Target, the GxxExxY protein from Alphaproteobacteria: MDQQTIENTMLAAIATLQQEEATILQFDVGERTICACLAAILKRTFDHHAVHVEYNRHGIYPKEIELPDGAGELTEKRIFPDIIVHKPGHDDANLLVVEVKKTTNPVDDDLDIAKLQQIKQQIGYDFAVFLRLPTGPHPDPAGLRIVWV

Starting minibinder: MQFRLEEDTPDAVVYRFETNTSTGTVRLDADGRITVEMDGEPNPAIIAAARSIMRWYVRVNPRLRRLVR

Predicted complex (target, then binder):
């Protein structure tokens, strides 16, 4: 699968989420619920893969990455990617990792984008994308951000 | 993809959008027509997605809804 195809797939999934799940987006429900809905939509396209939310709940963490701490020293950190598209137990089938933030969440995009860069590089996902999704009673198109890493 | 407000008049609202590979505009006019124009090679999937995304905002955003007569 090439970059243009995965981009088109994600755009279609976001459009579908907005059509099918407009109410949960307008109610500004938690990111976990939004991710579950988006993952279900993605599963329709990626029918030969598993699509999981918050994978690696084992803690120590079959998937750990090294991230710099506040002093620049690398430490291993537990990761729970919001959504992954993969084949469990196969490191050569890590297709897509997605991080999601609502526009009502004040956390800076750059933290999630930097995390995705490390996840993609260290675990070996083919594609990584950060999604800032407009939520709340009157979402604005200018709040939507889709950043491929 | 990111949208940036480019024009907001009584006749139309225009957002400029940017993807990793493409830029273009999405125009909503007072008739409710949504027109997508890409600056380079047209991509039907991007055009369709941008239109669908904008249609949702027209439905849920009162400012955009008031433009459409």
């Amino acid at each position: 699968m090439d970059q243009q195809t995965i981009e088109n797939t994600m755009l279609a999934a976001i459009a579908t989420l907005q059509q099918e799940e407009a109410t949960i987006l307008q109610f500004d429900v938690g990111e976990r619920t939004i991710c579950a809905c988006l993952a279900a939509i993605l599963k329709r396209t990626f029918d030969h893969h598993a699509v999981h939310v918050e994978y690696n709940r084992h803690g120590i963490y079959p998937k750990e990455i090294e991230l710099p701490d506040g002093a620049g020293e690398l430490t291993e950190k537990r990761i729970f990617p919001d959504i992954i598209v993969h084949k469990p137990g196969h490191d050569d089938a890590n297709l897509l990792v997605v991080e999601v933030k609502k526009t009502t969440n004040p956390v800076d995009d750059d933290l999630d984008i930097a995390k995705l860069q490390q996840i993609k590089q260290q675990i070996g996902y083919d594609f990584a994308v950060f999604l800032r999704l407009p939520t709340g009673p009157h979402p604005d198109p200018a709040g939507l951000r889709i950043v491929w890493v | 993809m990111q949208f940036r407000l480019e024009e907001d008049t009584p006749d139309a609202v225009v957002y400029r959008f940017e993807t990793n590979t493409s830029t273009g505009t999405v125009r909503l006019d007072a008739d409710g027509r949504i027109t997508v124009e890409m600056d380079g090679e047209p991509n039907p999937a991007i055009i369709a997605a941008a239109r669908s995304i904008m249609r949702w905002y027209v439905r849920v955003n009162p400012r955009l809804r008031r433009l459409v007569r």

Binding was never measured; all structures and outcomes below are computed predictions.

## Trial 1

Looked at A45M/I53A/P62Y/L64Y. The predicted call was a large loss of binding, with no reliable placement on the target. In the starting binder, A45 had touched target N8, I53 had rested against A15, Q18 and L144, and P62 and L64 had met H138 and P141. Shrinking one contact residue while enlarging the others may have spoiled the fit, but no substitution could be singled out.

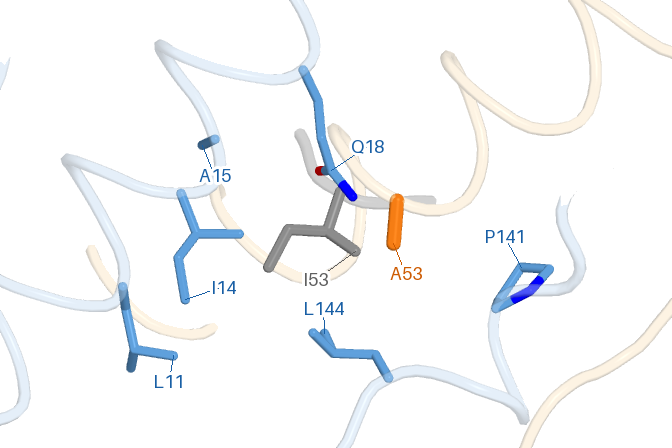
I53A near target A15, Q18 and L144, with the old side chain gray, the new one orange and target residues blue. These views use one predicted model apiece and draw its polar contacts as dashes; a bond that most other predictions lack is treated as absent in the text.

## Trial 2

Q2F/W56M, compared with the starting design, was predicted to preserve affinity. On the binder's first strand, F2 kept the contact with target R145 and added V147. In the first helix, W56 had spanned target Q18, A22, L25 and P139, whereas M56 lay against I14, A15 and Q18. Flexible methionine apparently found alternative packing. Neither substitution was kept.

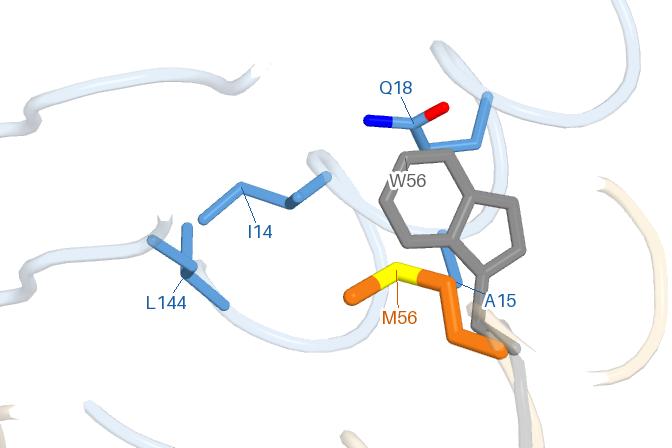
W56M beside target I14, A15 and Q18, with the old binder laid onto the new pose.

## Trial 3

Following N61S, the binder was predicted to bind about as strongly as before. N61, in the loop after the first helix, had hydrogen-bonded to the backbone of target P139, which the shorter serine only grazed. That bond seemed dispensable, perhaps because binder Y15 and Y57 gained bonds to target D140. N61 stayed.

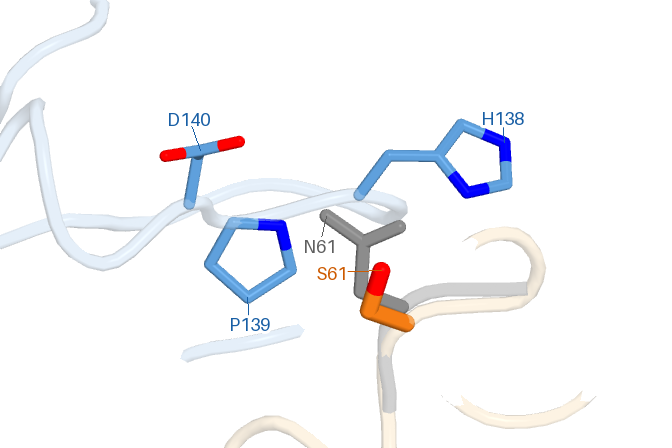
N61S beside target H138, P139 and D140.

## Trial 4

The affinity prediction for R59M/N61L showed no real departure from the starting design. M59 lost the arginine's hydrogen bond to target Q19. L61 gave up the bond to target P139 but nestled against H138, P139 and P141, so nonpolar contact may have offset the polar losses. The pair was set aside.

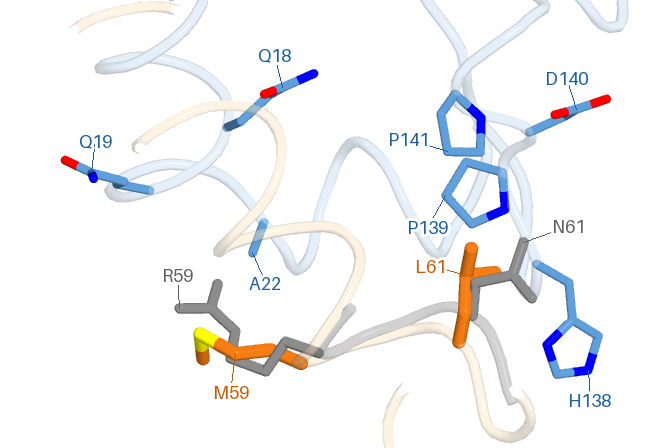
R59M/N61L with target Q19, H138, P139 and P141.

## Trial 5

Y15H/A49L was neutral for predicted binding. On the binder's second strand, H15 lost the tyrosine's contact with target P141 and only brushed A142. In the helix, L49 extended the alanine's contact with target L11 to I14 and A15. Gain and loss may have cancelled, and neither substitution was retained.

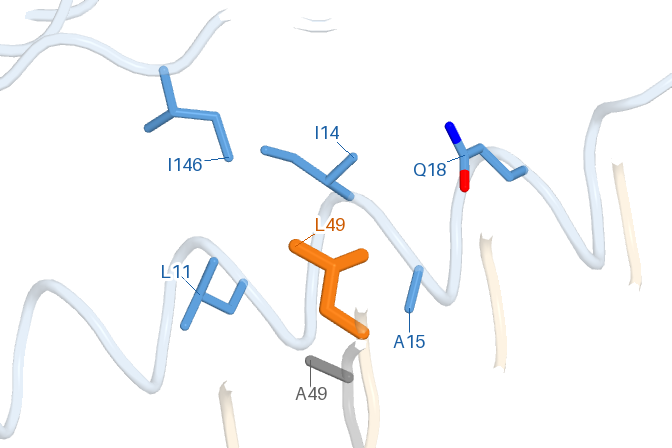
A49L against target L11, I14 and A15.

## Trial 6

Evaluated the P10D/S52N variant; the computed verdict was strongly beneficial. Binder loop position 10 had no stable target contact before or after. Helix residue N52, like the serine, skimmed target A15 and Q19, and now also Q18. Binder Y57 and the I53 backbone gained hydrogen bonds to target Q18, but these modest shifts did not clearly explain so large a gain. This became the best design so far.

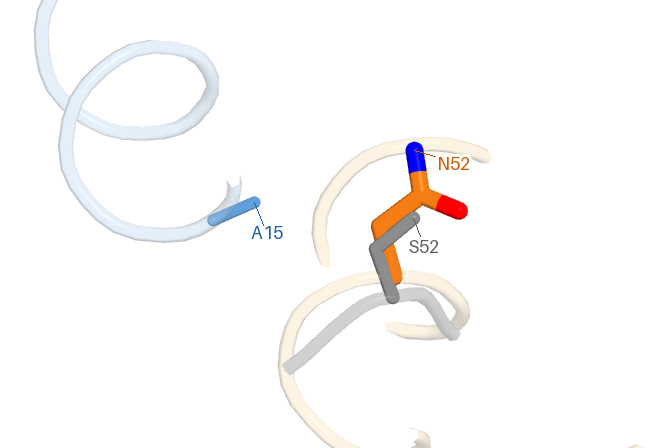
S52N near target A15.

## Trial 7

Looked at A49K/Y57W/N61Q/R63H. Predicted binding fell sharply from the best design so far, and no dependable complex emerged. K49 put a charge where alanine had met the nonpolar target L11. W57 enlarged a ring that had fitted among target Q18, P134, P139, D140 and P141. Either could have been disruptive, though the changes at binder 61 and 63, near target P139 and D140, could not be excluded. All were dropped.

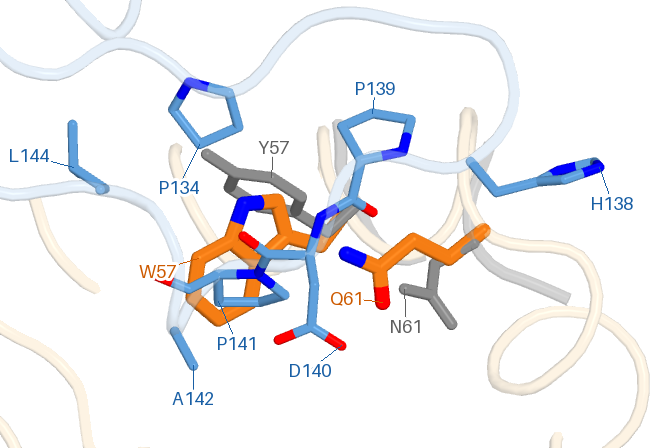
Y57W/N61Q laid onto the earlier design's pose, near target P134 and H138 through P141.

## Trial 8

M1F/Q2L/F3V/W56Y, compared with the best design so far, was predicted to leave affinity about the same. Binder F1 kept the backbone bond to target I146 and added packing on L144 and I146. L2 still met target R145, while V3 held P141 and traded L144 for A142. Y56 retained target Q18 and A22 but lost L25 and P139, suggesting that a smaller aromatic could serve in this combination. The set was not adopted.

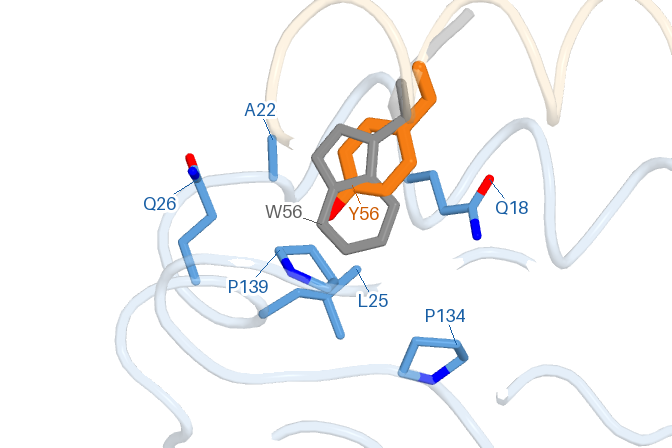
W56Y with target Q18, A22, L25 and P139.

## Trial 9

Following Y57F, the binder was predicted to bind more strongly. Removing the hydroxyl from this helix residue ended its hydrogen bond and packing with target Q18, and the binder's I53 backbone lost its bond there too. The ring still sat against target P134, P139, D140 and P141. Aromatic faces pack well on prolines, and this patch apparently preferred a wholly nonpolar ring. F57 was carried forward.

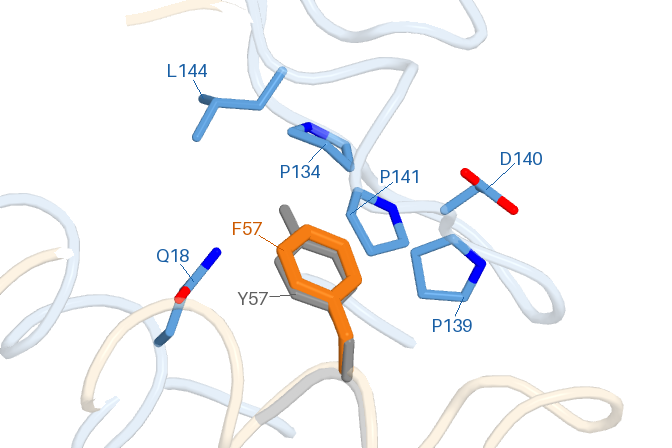
Y57F among target Q18, P134, P139, D140 and P141.

## Trial 10

The affinity prediction for T19R/F57V was a steep decline from the best design so far. Binder loop residue T19 had hardly reached target E7; R19 formed a salt bridge with it, hydrogen-bonded to N8 and touched L11. V57, however, kept only target P141 from the ring's former contacts. The lost proline packing probably outweighed the new polar bonds, although the substitutions were not separated. Both were discarded.

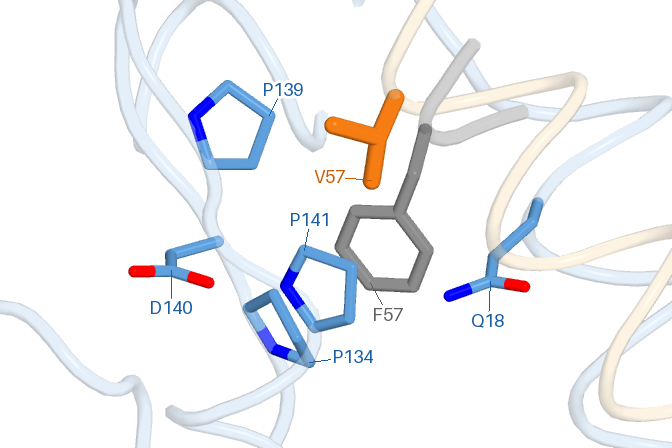
F57V with target P134, P139, D140 and P141.

## Trial 11

F57Q was strongly unfavorable for predicted binding, leaving no credible bound arrangement. As a lone substitution, it showed how much the modelled interface depended on this position. A flexible, polar amide presumably could not replace the flat nonpolar face against target P134, P139 and P141. F57 stayed.

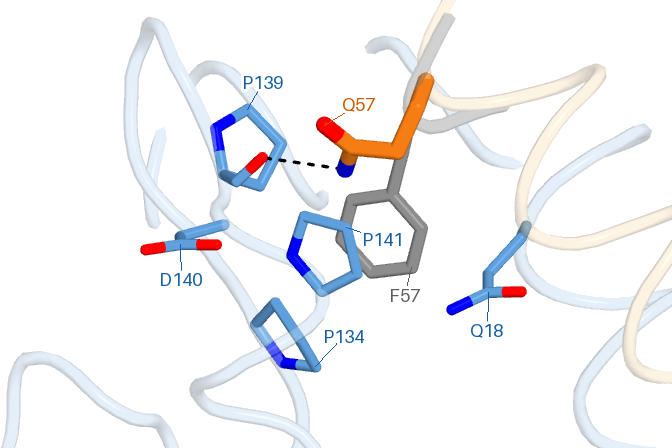
F57Q with target Q18, P134, P139 and P141.

## Trial 12

Evaluated N61S again, now on the design carrying F57; the computed verdict was inconsequential. Serine again lost the hydrogen bond to the target P139 backbone, while binder Y15 gained one to target D140. The loop position appeared tolerant, and the substitution was not kept.

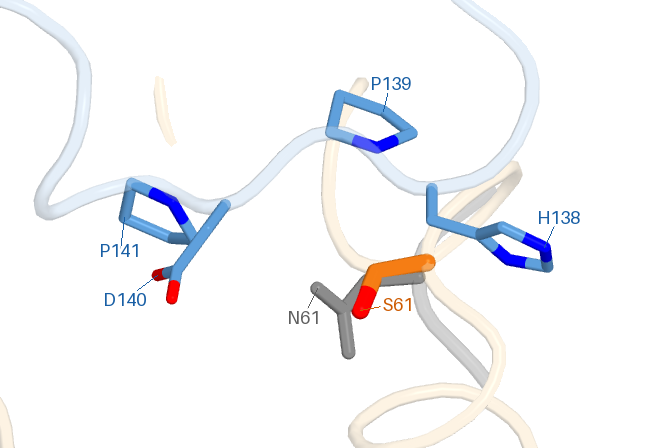
N61S near target H138 through P141.

## Trial 13

Looked at D8E/L28V/M38Q/N61S. The predicted call was enhanced binding. Binder strand positions 8, 28 and 38 had no lasting target contact in either form. This time S61 preserved the bond to the target P139 backbone, while binder M1 lost its backbone bond to target I146 and binder L64 left target P141. The contacts did not explain the gain. Since N61S alone had been neutral, the strand substitutions may have helped indirectly. All four entered the best design so far.

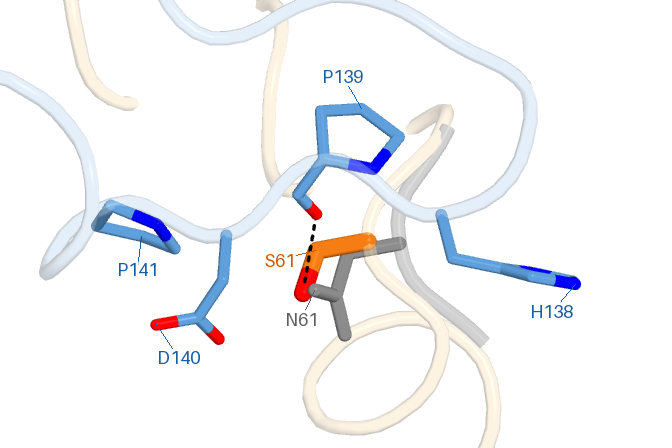
N61S alongside target P139 and its neighbors H138, D140 and P141.

## Trial 14

W56I, compared with the best design so far, was predicted to reduce affinity. The binder shifted on the target, and I56 met only target A15 and Q18, where tryptophan had reached Q18, A22, L25 and P139. Methionine and tyrosine had been tolerated in earlier combinations, so isoleucine's short, branched shape seemed a likelier cause than any one lost contact. W56 was retained.

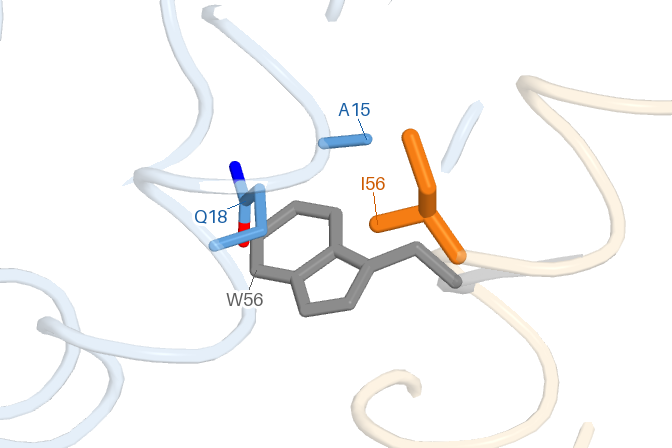
W56I beside target A15 and Q18, with the old binder laid onto the new pose.

## Trial 15

Following Q2R/N52W/F57E/S61D, the binder was predicted to bind far more weakly and could not be placed with confidence. E57 replaced the ring on the target's prolines with a charge, and both it and D61 introduced acids near target D140. W52 added bulk by target A15, Q18 and Q19, and R2 a positive charge near target R145. Losing F57 was a plausible cause, given F57Q, but was not isolated here. None was kept.

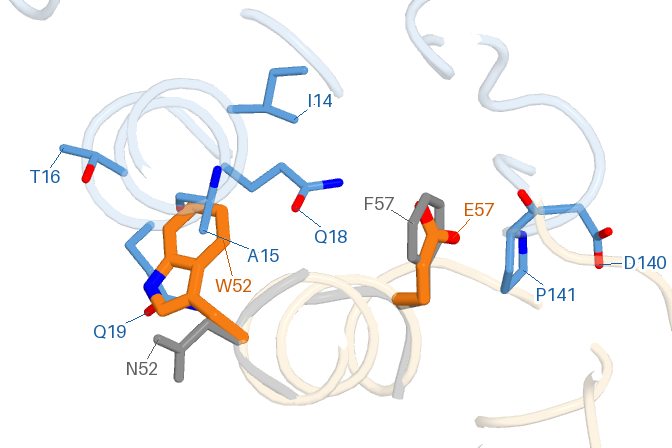
N52W/F57E laid onto the earlier design's pose, near target A15, Q18, Q19, D140 and P141.

## Trial 16

The affinity prediction for A45F/I53V/R55N/S61T was a decline from the best design so far. Binder F45 added target L11 to its N8 contact, and T61 kept the P139 bond while packing along P139 to P141. N55 lost the arginine's faint contact with target Q19. V53 held only target A15, giving up I14 and L144, which may have cost more than the additions supplied. The variant was dropped.

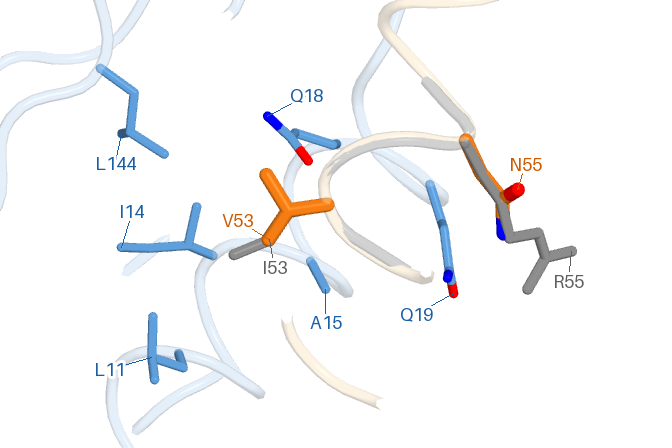
I53V/R55N with target I14, A15, Q19 and L144.

## Trial 17

W56T was strongly unfavorable for predicted binding. T56 touched and hydrogen-bonded to target Q18 but reached none of A22, L25 or P139. Branched like isoleucine, yet smaller and more polar, threonine probably covered too little of this surface for a hydrogen bond to compensate. W56 stayed.

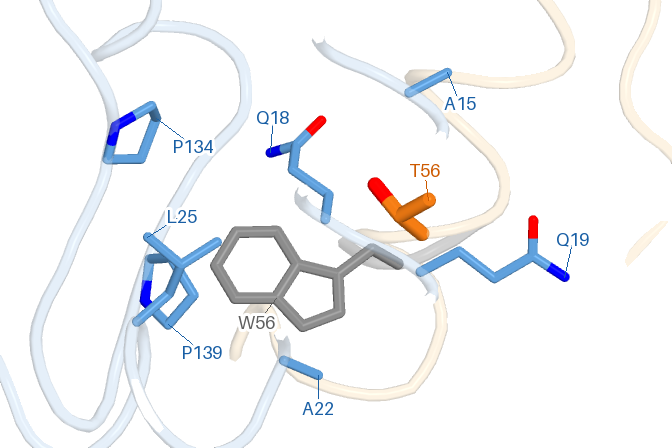
W56T with target Q18, A22, L25 and P139.

## Trial 18

Evaluated the I53V/V60I variant; the computed verdict was strongly detrimental. Binder I60, at the end of the first helix, met target Q26 and P139 just as valine had. V53 again lost target I14 and L144. This repeated loss suggested that isoleucine's extra carbon was needed to bridge the target's helix and L144, though V60I may have contributed. Neither was retained.

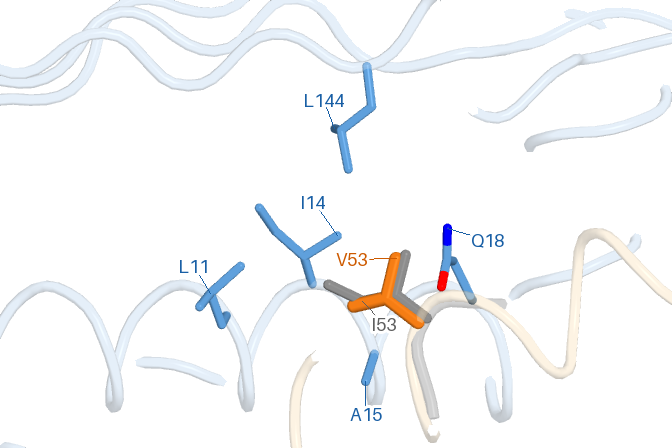
I53V with target I14, A15 and L144.

## Trial 19

Looked at F3K/F57L. The predicted call was a large reduction in binding. Binder F3 had rested on target P141 and L144, which K3 only grazed. L57 still reached target P134, P139 and P141 but lost D140. Removing both rings around target P141 probably weakened the nonpolar core, though their shares were unresolved. Both substitutions were discarded.

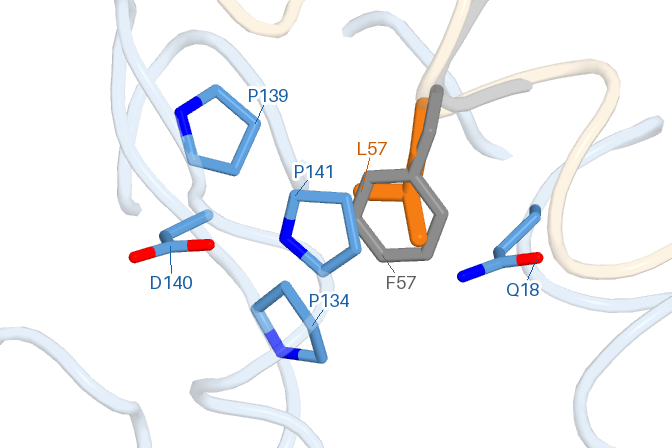
F57L with target P134, P139, D140 and P141.

## What the predictions favor

The best design overall came from trial 13 and carried D8E/P10D/L28V/M38Q/S52N/Y57F/N61S. Its complex was confidently modelled, and its predicted binding was far better than at the start.

Final sequence: MQFRLEEETDDAVVYRFETNTSTGTVRVDADGRITVEQDGEPNPAIIAAARNIMRWFVRVSPRLRRLVR

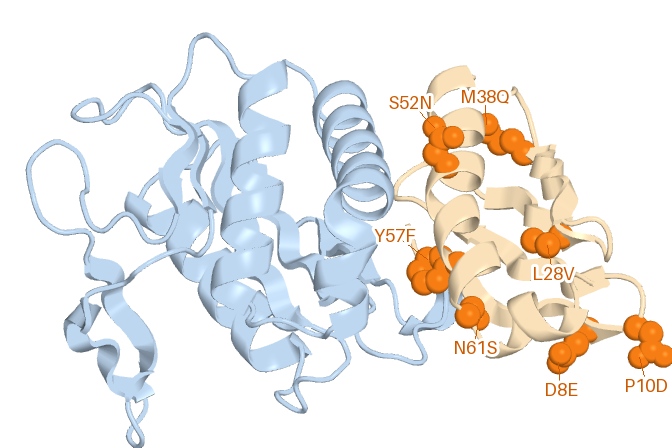
The final complex, with the target pale blue, the binder pale orange and side chains that differ from the start as orange spheres.

The predictions favor a binder helix that lays large nonpolar side chains between the target's helix, around L11 to L25, and its proline-rich loop, P134 to P141. Binder position 57 did best with phenylalanine against the prolines, ahead of tyrosine. Position 56 needed a large or long side chain by target Q18: tryptophan, or methionine or tyrosine in the combinations tried. Isoleucine at 53 bridged target I14, A15 and L144, and every variant that shortened it fared worse, always alongside other substitutions.

Around this core, binder F3 covered target P141 and L144, A49 met target L11, and V60 met target Q26 and P139. Position 61 accepted asparagine, serine or, in one pairing, leucine, so its hydrogen bond appeared optional. The P10D/S52N and D8E/L28V/M38Q/N61S sets are worth keeping, although their predicted benefits remained unexplained.

The predictions argue against small or polar residues at binder 57, short branched ones at 56 and trimming 53. Charges at 3, 49 or 57 appeared only in much poorer combinations, and new hydrogen bonds or a salt bridge did not rescue designs that had lost core packing.